# Nanobody mutations against a MoaD family protein

The target is a MoaD family protein from Syntrophomonadaceae.

Target sequence: MKVLFFATLRKVTGCTETEVHGPADLEGVLRELGARYGSAFKEKVFPDGQLSRDVMVMINGHAVEHLGGSKAVVNEDDTIAIFPRLAGG

Starting nanobody, numbered sequentially along the chain: QVQLQESGGGSVQPGGSLTLSCAASGYTFRRLAMGWFRQAPGKENEGVAAIYFEVGLLTYADSVKGRFTISRDNAKDTVYLRMNSLKPEDTAIYYCASLGWDSATKTYYKYWGQGTQVTVSS

All structures and effects on binding described here are inferred by computation, not observed in experiments.

## Round 1: p.Arg30Lys

In the starting nanobody, which is the first template, CDR1 residue Arg30 packs against target Gly61 and hydrogen-bonds to its backbone and to target His62. Replacing it with lysine is predicted to be neutral, so the template stays. Lys30 loses the packing but keeps the hydrogen bonds, suggesting that either long, basic donor serves here.

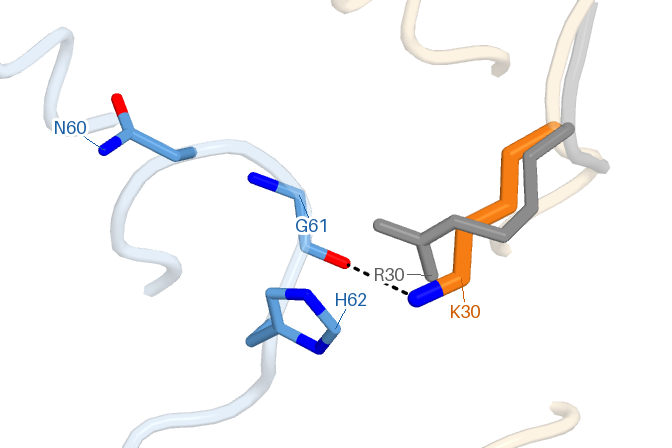
The p.Arg30Lys site beside Asn60, Gly61 and His62, with the old side chain gray, the new one orange and target residues blue. These views use one predicted model apiece and draw its polar contacts as dashes; some don't hold up in repeat predictions, and the text doesn't count them.

## Round 2: p.Leu99Trp

Binder Leu99, in CDR3, rests against target Phe83. Tryptophan is predicted to be harmless but brings no gain, and is not kept. Trp99 still touches Phe83, while binder Trp112 shifts from target Gly89 to Gly88 and binder Tyr108 loses its hydrogen bond to the target Thr79 backbone. Extra bulk seems to be tolerated without adding a useful contact.

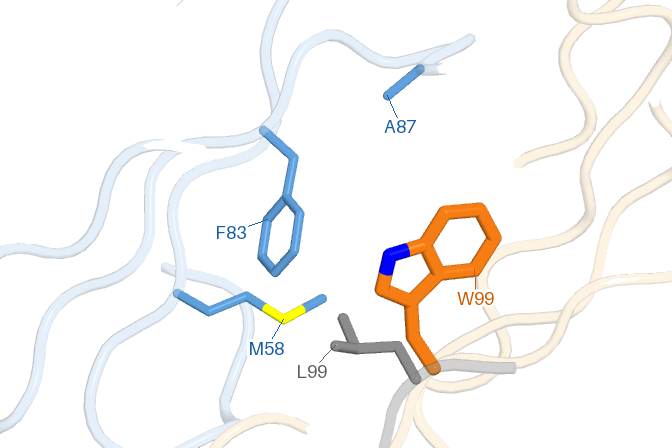
The p.Leu99Trp site with target Met58, Phe83 and Ala87.

## Round 3: p.Leu32Gln

Leu32 of the binder's CDR1 lies against target Met58 and Gly61. Mutation to glutamine is predicted to diminish binding, and leucine stays. The variant has no reliably modelled binding arrangement. A polar amide is probably a poor match for the nonpolar surface that leucine covers.

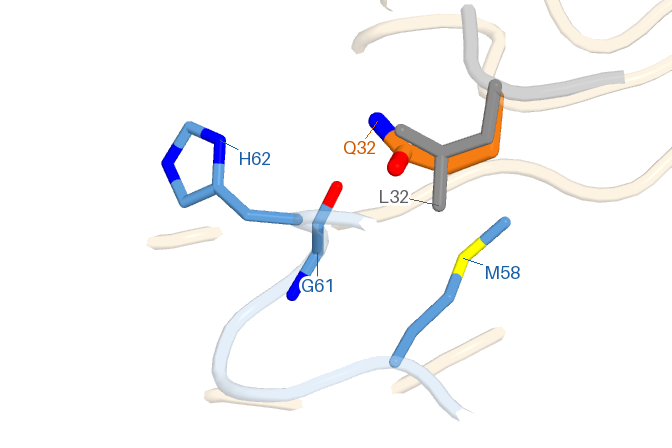
The p.Leu32Gln site with target Met58, Gly61 and His62.

## Round 4: p.Trp101Glu

CDR3 residue Trp101 packs against target Asn60, Gly61 and Thr79 and hydrogen-bonds to the Asn60 backbone. Glutamate here produces a large predicted loss and is discarded. The resulting complex is too uncertain to assign contacts. The likely cost is removing a broad ring from the target loop, perhaps compounded by placing a charge near backbone carbonyls.

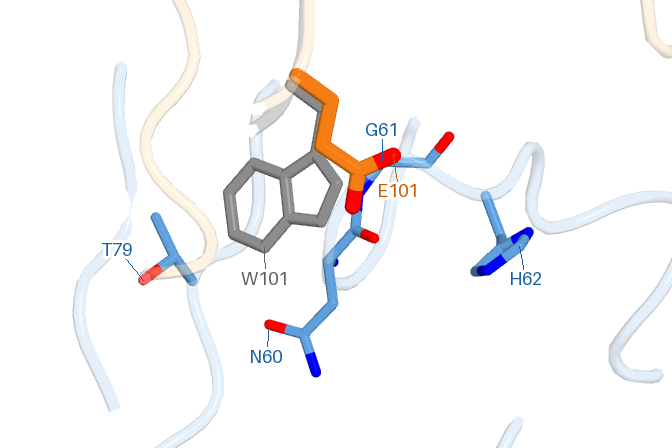
The p.Trp101Glu variant laid onto the template's pose, with target Asn60, Gly61, His62 and Thr79.

## Round 5: p.Ala50Gln

Binder Ala50, in CDR2, only grazes target Arg85 and Leu86. The change to glutamine is predicted to be neutral, leaving the template as it is. Gln50 hydrogen-bonds to the Arg85 backbone and packs against Leu86. These new contacts do not explain the lack of a gain, although the cost of stripping water from the amide may offset them.

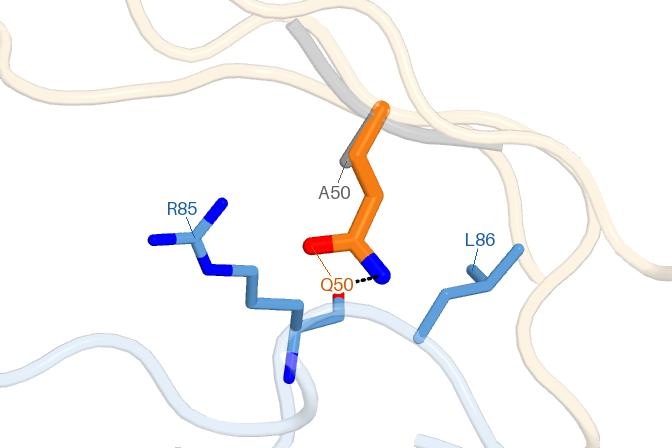
The p.Ala50Gln site with target Arg85 and Leu86.

## Round 6: p.Glu54Tyr

CDR2 residue Glu54 hydrogen-bonds to target His62 and the Ala63 backbone, and packs against His62 and His66. Its own backbone also bonds to target His66. Tyrosine is predicted to be deleterious and is not adopted. No dependable pose emerges, plausibly because a bulky phenol cannot reproduce the carboxylate's hydrogen bonds.

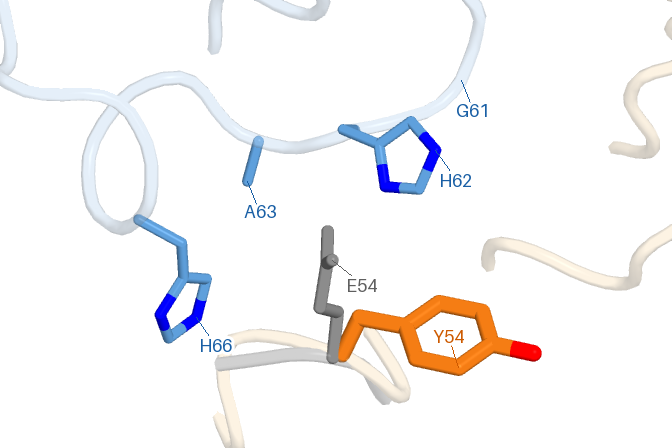
The p.Glu54Tyr site with target Gly61, His62, Ala63 and His66.

## Round 7: p.Trp101Thr

Threonine now replaces binder Trp101, whose ring spans target Asn60, Gly61 and Thr79. The mutation is predicted to be harmful, though less so than glutamate, and tryptophan remains. The binder's placement is again uncertain. A loss with an uncharged residue suggests that the ring itself matters, since threonine is too short to cover the same surface.

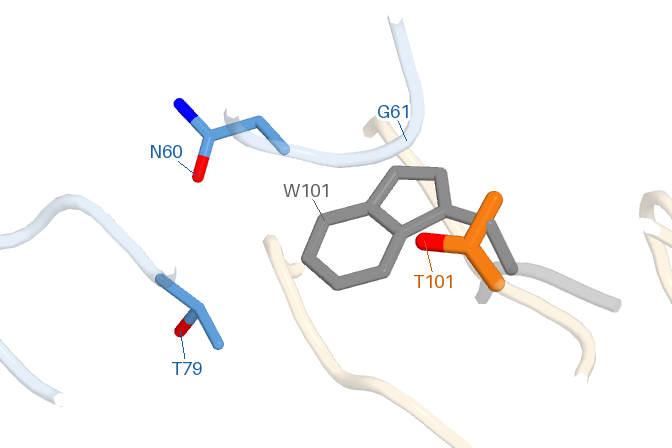
The p.Trp101Thr site with target Asn60, Gly61 and Thr79.

## Round 8: p.Glu54Arg

This mutation reverses the charge of binder Glu54, the partner of target His62, Ala63 and His66. The result is a predicted loss, and the template is unchanged. Arg54 yields no trustworthy complex. Arginine donates hydrogen bonds, whereas this part of the target probably needs an acceptor.

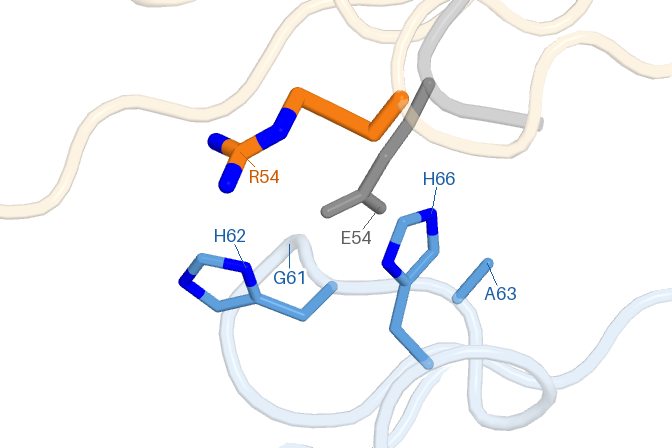
The p.Glu54Arg site with target Gly61, His62, Ala63 and His66.

## Round 9: p.Thr107Asp

Binder Thr107, in CDR3, has no lasting contact with the target. Aspartate is predicted to be neutral and is not carried forward. Asp107 forms a salt bridge with target Lys2, but binder Glu54 loses its backbone bond to target His66, binder Thr59 leaves target Leu86, and binder Lys106 loses its bond to the target Asp77 backbone. These changes may cancel out.

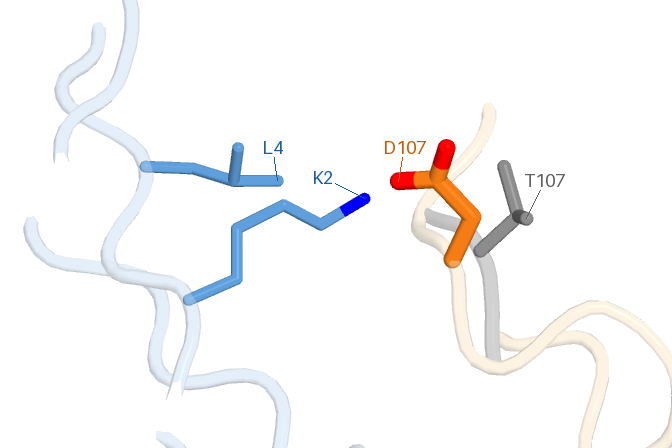
The p.Thr107Asp site with target Lys2 and Leu4.

## Round 10: p.Leu32Ser

Serine is substituted for binder Leu32, which covers target Met58 and Gly61. The effect is predicted to be deleterious, so leucine is retained. The model cannot place this variant with confidence. With both a small and a longer polar residue disfavored, hydrophobic packing is the likely requirement.

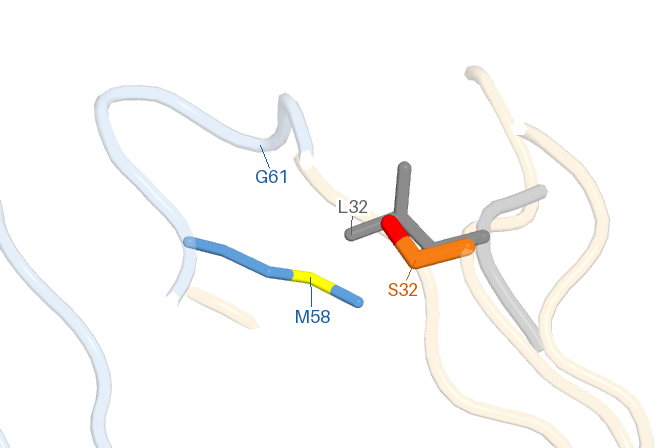
The p.Leu32Ser site with target Met58 and Gly61.

## Round 11: p.Lys106Thr

CDR3 residue Lys106 forms a salt bridge with target Asp77 and hydrogen-bonds to its backbone. Exchanging it for threonine is predicted to be harmless, without displacing the template. Thr106 gives up these interactions and only brushes target Lys2 and Thr79. The salt bridge therefore appears dispensable, as solvent-exposed ion pairs often are.

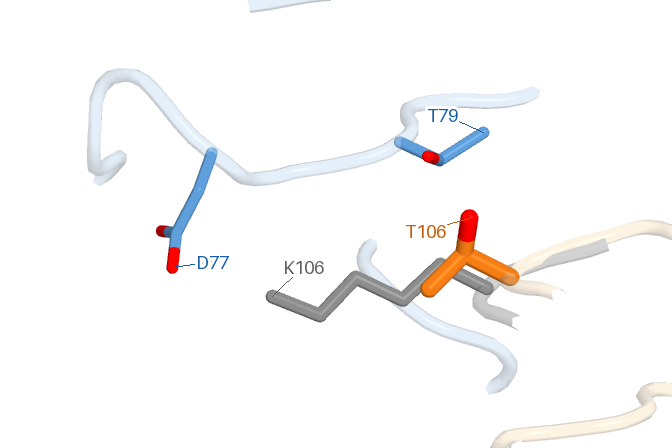
The p.Lys106Thr site with target Asp77 and Thr79.

## Round 12: p.Glu54Pro

Proline takes the place of binder Glu54, which engages target His62 and Ala63 through its side chain and His66 through packing and a backbone bond. This is predicted to diminish binding and is set aside. No convincing pose is found. Proline may distort CDR2, but the simplest explanation shared with tyrosine and arginine is loss of the carboxylate.

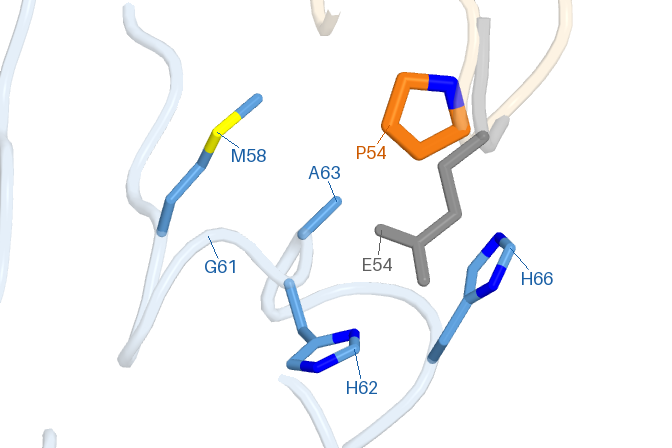
The p.Glu54Pro site with target Met58, Gly61, His62, Ala63 and His66.

## Round 13: p.Tyr108His

Binder Tyr108, in CDR3, packs against target Leu4, Phe6, Met58, Gly61, Thr79 and Ala81, and hydrogen-bonds to the backbones of Met58, Gly61 and Thr79. Histidine is predicted to be strongly deleterious, and tyrosine stays. The variant's contacts cannot be reliably assigned. The smaller, more polar ring probably neither fills this site on the target's strands nor reaches the same backbone groups.

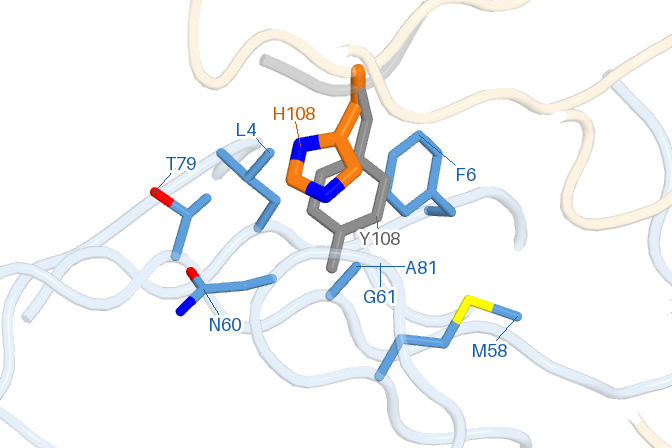
The p.Tyr108His variant laid onto the template's pose, with target Leu4, Phe6, Met58, Asn60, Gly61, Thr79 and Ala81.

## Round 14: p.Lys110Ile

CDR3 residue Lys110 hydrogen-bonds to the backbone of Gly89, the last residue of the target chain. Isoleucine is predicted to be beneficial, and this variant becomes the template. Ile110 packs against target Phe6, while binder Lys106 loses its bond to the target Asp77 backbone. Hydrophobic contact with an ordered strand is probably worth more than a polar bond to a flexible tail.

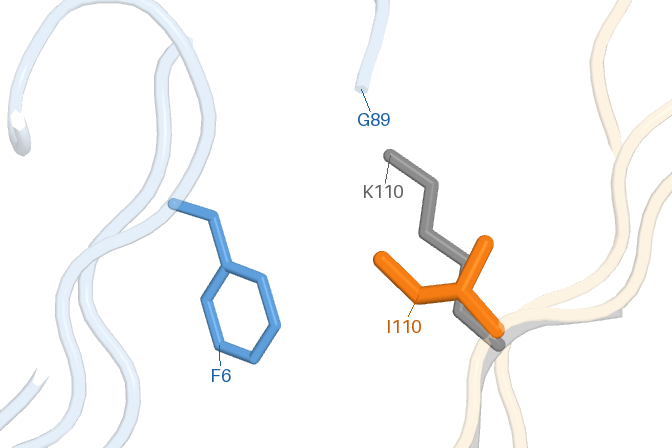
The p.Lys110Ile site with target Phe6 and Gly89.

## Round 15: p.Leu99Met

In the template carrying Ile110, binder Leu99 touches target Met58 and Phe83. Methionine is predicted to boost binding and is carried forward. Met99 keeps the Phe83 contact and trades Met58 for target Phe6. Its flexible, unbranched chain may fit against both aromatic rings in a way that leucine and the bulkier tryptophan do not.

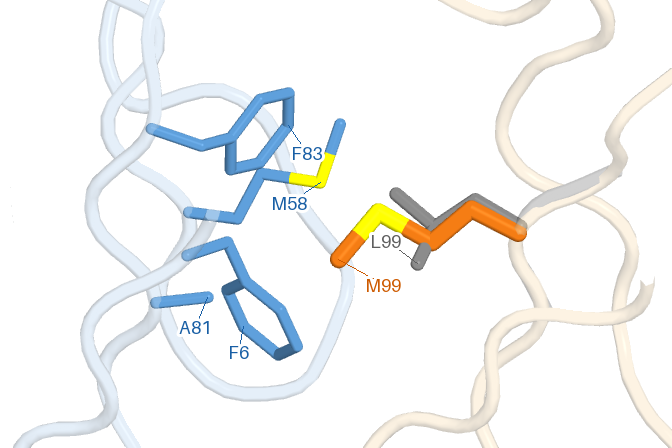
The p.Leu99Met site with target Phe6, Met58, Ala81 and Phe83.

## Round 16: p.Thr59Trp

Binder Thr59, in CDR2, sits against target Leu86 in the current template. Introducing tryptophan is predicted to be very harmful, so threonine is kept. The variant has no well-defined binding mode. The large ring may crowd the target's C-terminal tail where it runs along the nanobody.

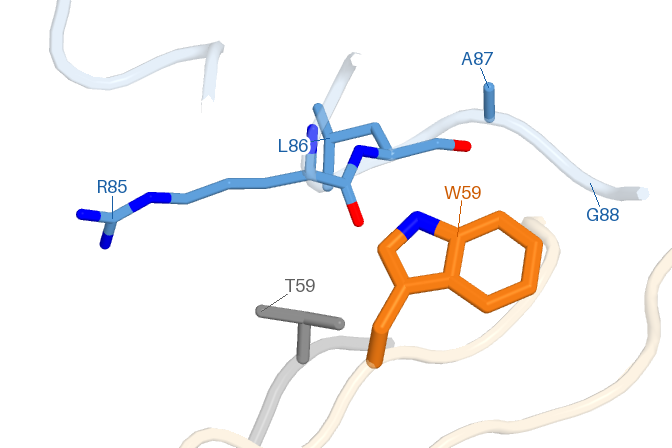
The p.Thr59Trp site with target Arg85, Leu86, Ala87 and Gly88.

## Round 17: p.Gly100Val

Binder Gly100, between Met99 and Trp101 in CDR3, makes no persistent contact with the target. Valine gives a predicted gain and joins the template. Val100 makes no steady contact either, so the contacts do not explain the result. One possibility is that replacing glycine stiffens the loop that presents its neighbors.

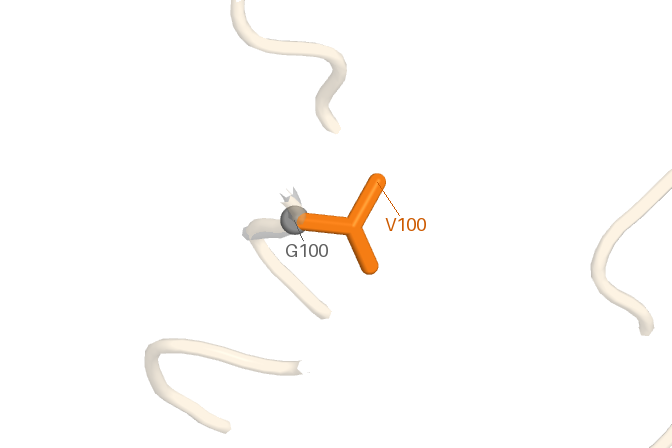
The p.Gly100Val site, with no target residue close enough to be drawn.

## Round 18: p.Met99Leu

With Val100 and Ile110 in place, binder Met99, which contacts target Phe6 and Phe83, is returned to leucine. The reversion is predicted to be harmful, and methionine remains. Leu99 once more touches Met58 and Phe83 but misses Phe6, supporting the inference that methionine's advantage lies in reaching both phenylalanines.

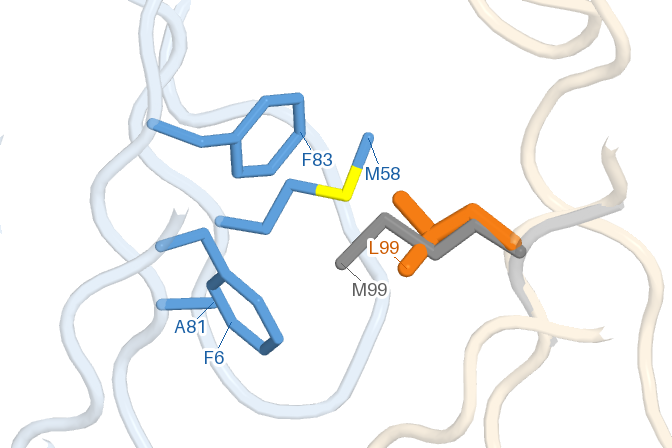
The p.Met99Leu site with target Phe6, Met58, Ala81 and Phe83.

## Round 19: p.Leu32Gln

Glutamine is tried again at binder Leu32, still against target Met58 and Gly61, in the template carrying Met99, Val100 and Ile110. It causes a large predicted loss and is not kept. This time a pose is obtained, in which Gln32 retains the packing and hydrogen-bonds to the Gly61 backbone. Binder Trp101 gains a bond to the target Asn60 backbone and binder Tyr108 a contact with target Leu4, while binder Arg30 stops packing against Gly61. These contacts alone do not account for the loss, which may reflect the cost of burying a polar group against Met58.

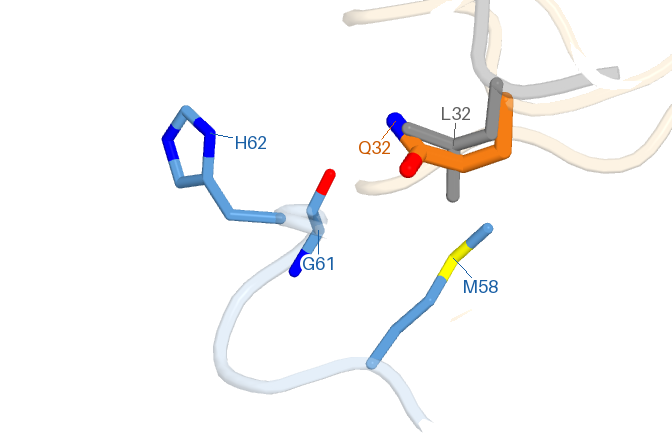
The p.Leu32Gln site in the updated template, with target Met58, Gly61 and His62.

## Final design and target preferences

The best design combines p.Leu99Met, p.Gly100Val and p.Lys110Ile. It shows a large predicted gain over the starting nanobody, and its interface is modelled with confidence.

Final sequence: QVQLQESGGGSVQPGGSLTLSCAASGYTFRRLAMGWFRQAPGKENEGVAAIYFEVGLLTYADSVKGRFTISRDNAKDTVYLRMNSLKPEDTAIYYCASMVWDSATKTYYIYWGQGTQVTVSS

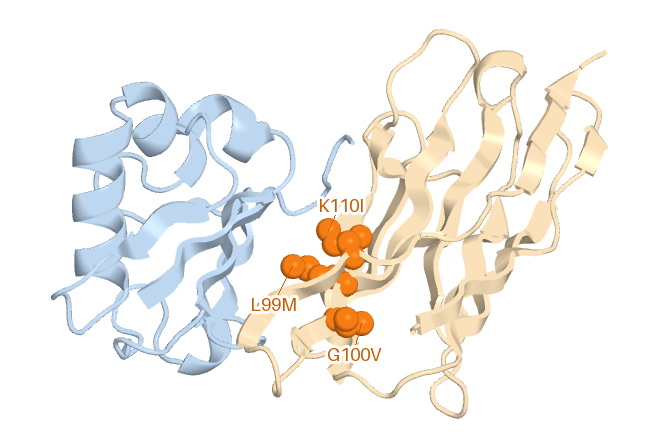
The whole final complex, with the target pale blue, the binder pale orange and the side chains that differ from the start as orange spheres.

The predictions favor a binder that covers the nonpolar face of the target's strands and satisfies the adjoining Asn60–Ala63 loop. Binder position 108 calls for tyrosine, which combines packing around target Met58, Thr79 and Ala81 with hydrogen bonds to the backbone. Position 101 favors a broad tryptophan ring over target Asn60 and Gly61, position 32 a hydrophobic leucine against target Met58, and position 54 a glutamate facing target His62 and Ala63.

Predicted binding improves with hydrophobic side chains that reach target Phe6: isoleucine at binder position 110 and flexible methionine at 99, which also touches target Phe83. Valine is favored over glycine at 100, apparently for an indirect reason. Binder position 30 accepts arginine or lysine, while the polar contacts available from positions 50, 106 and 107 make little predicted difference.

The predictions argue against polar residues at binder position 32, smaller or charged replacements for Trp101, histidine at 108, loss of the carboxylate at 54, and a bulky ring at 59 beside the target's tail.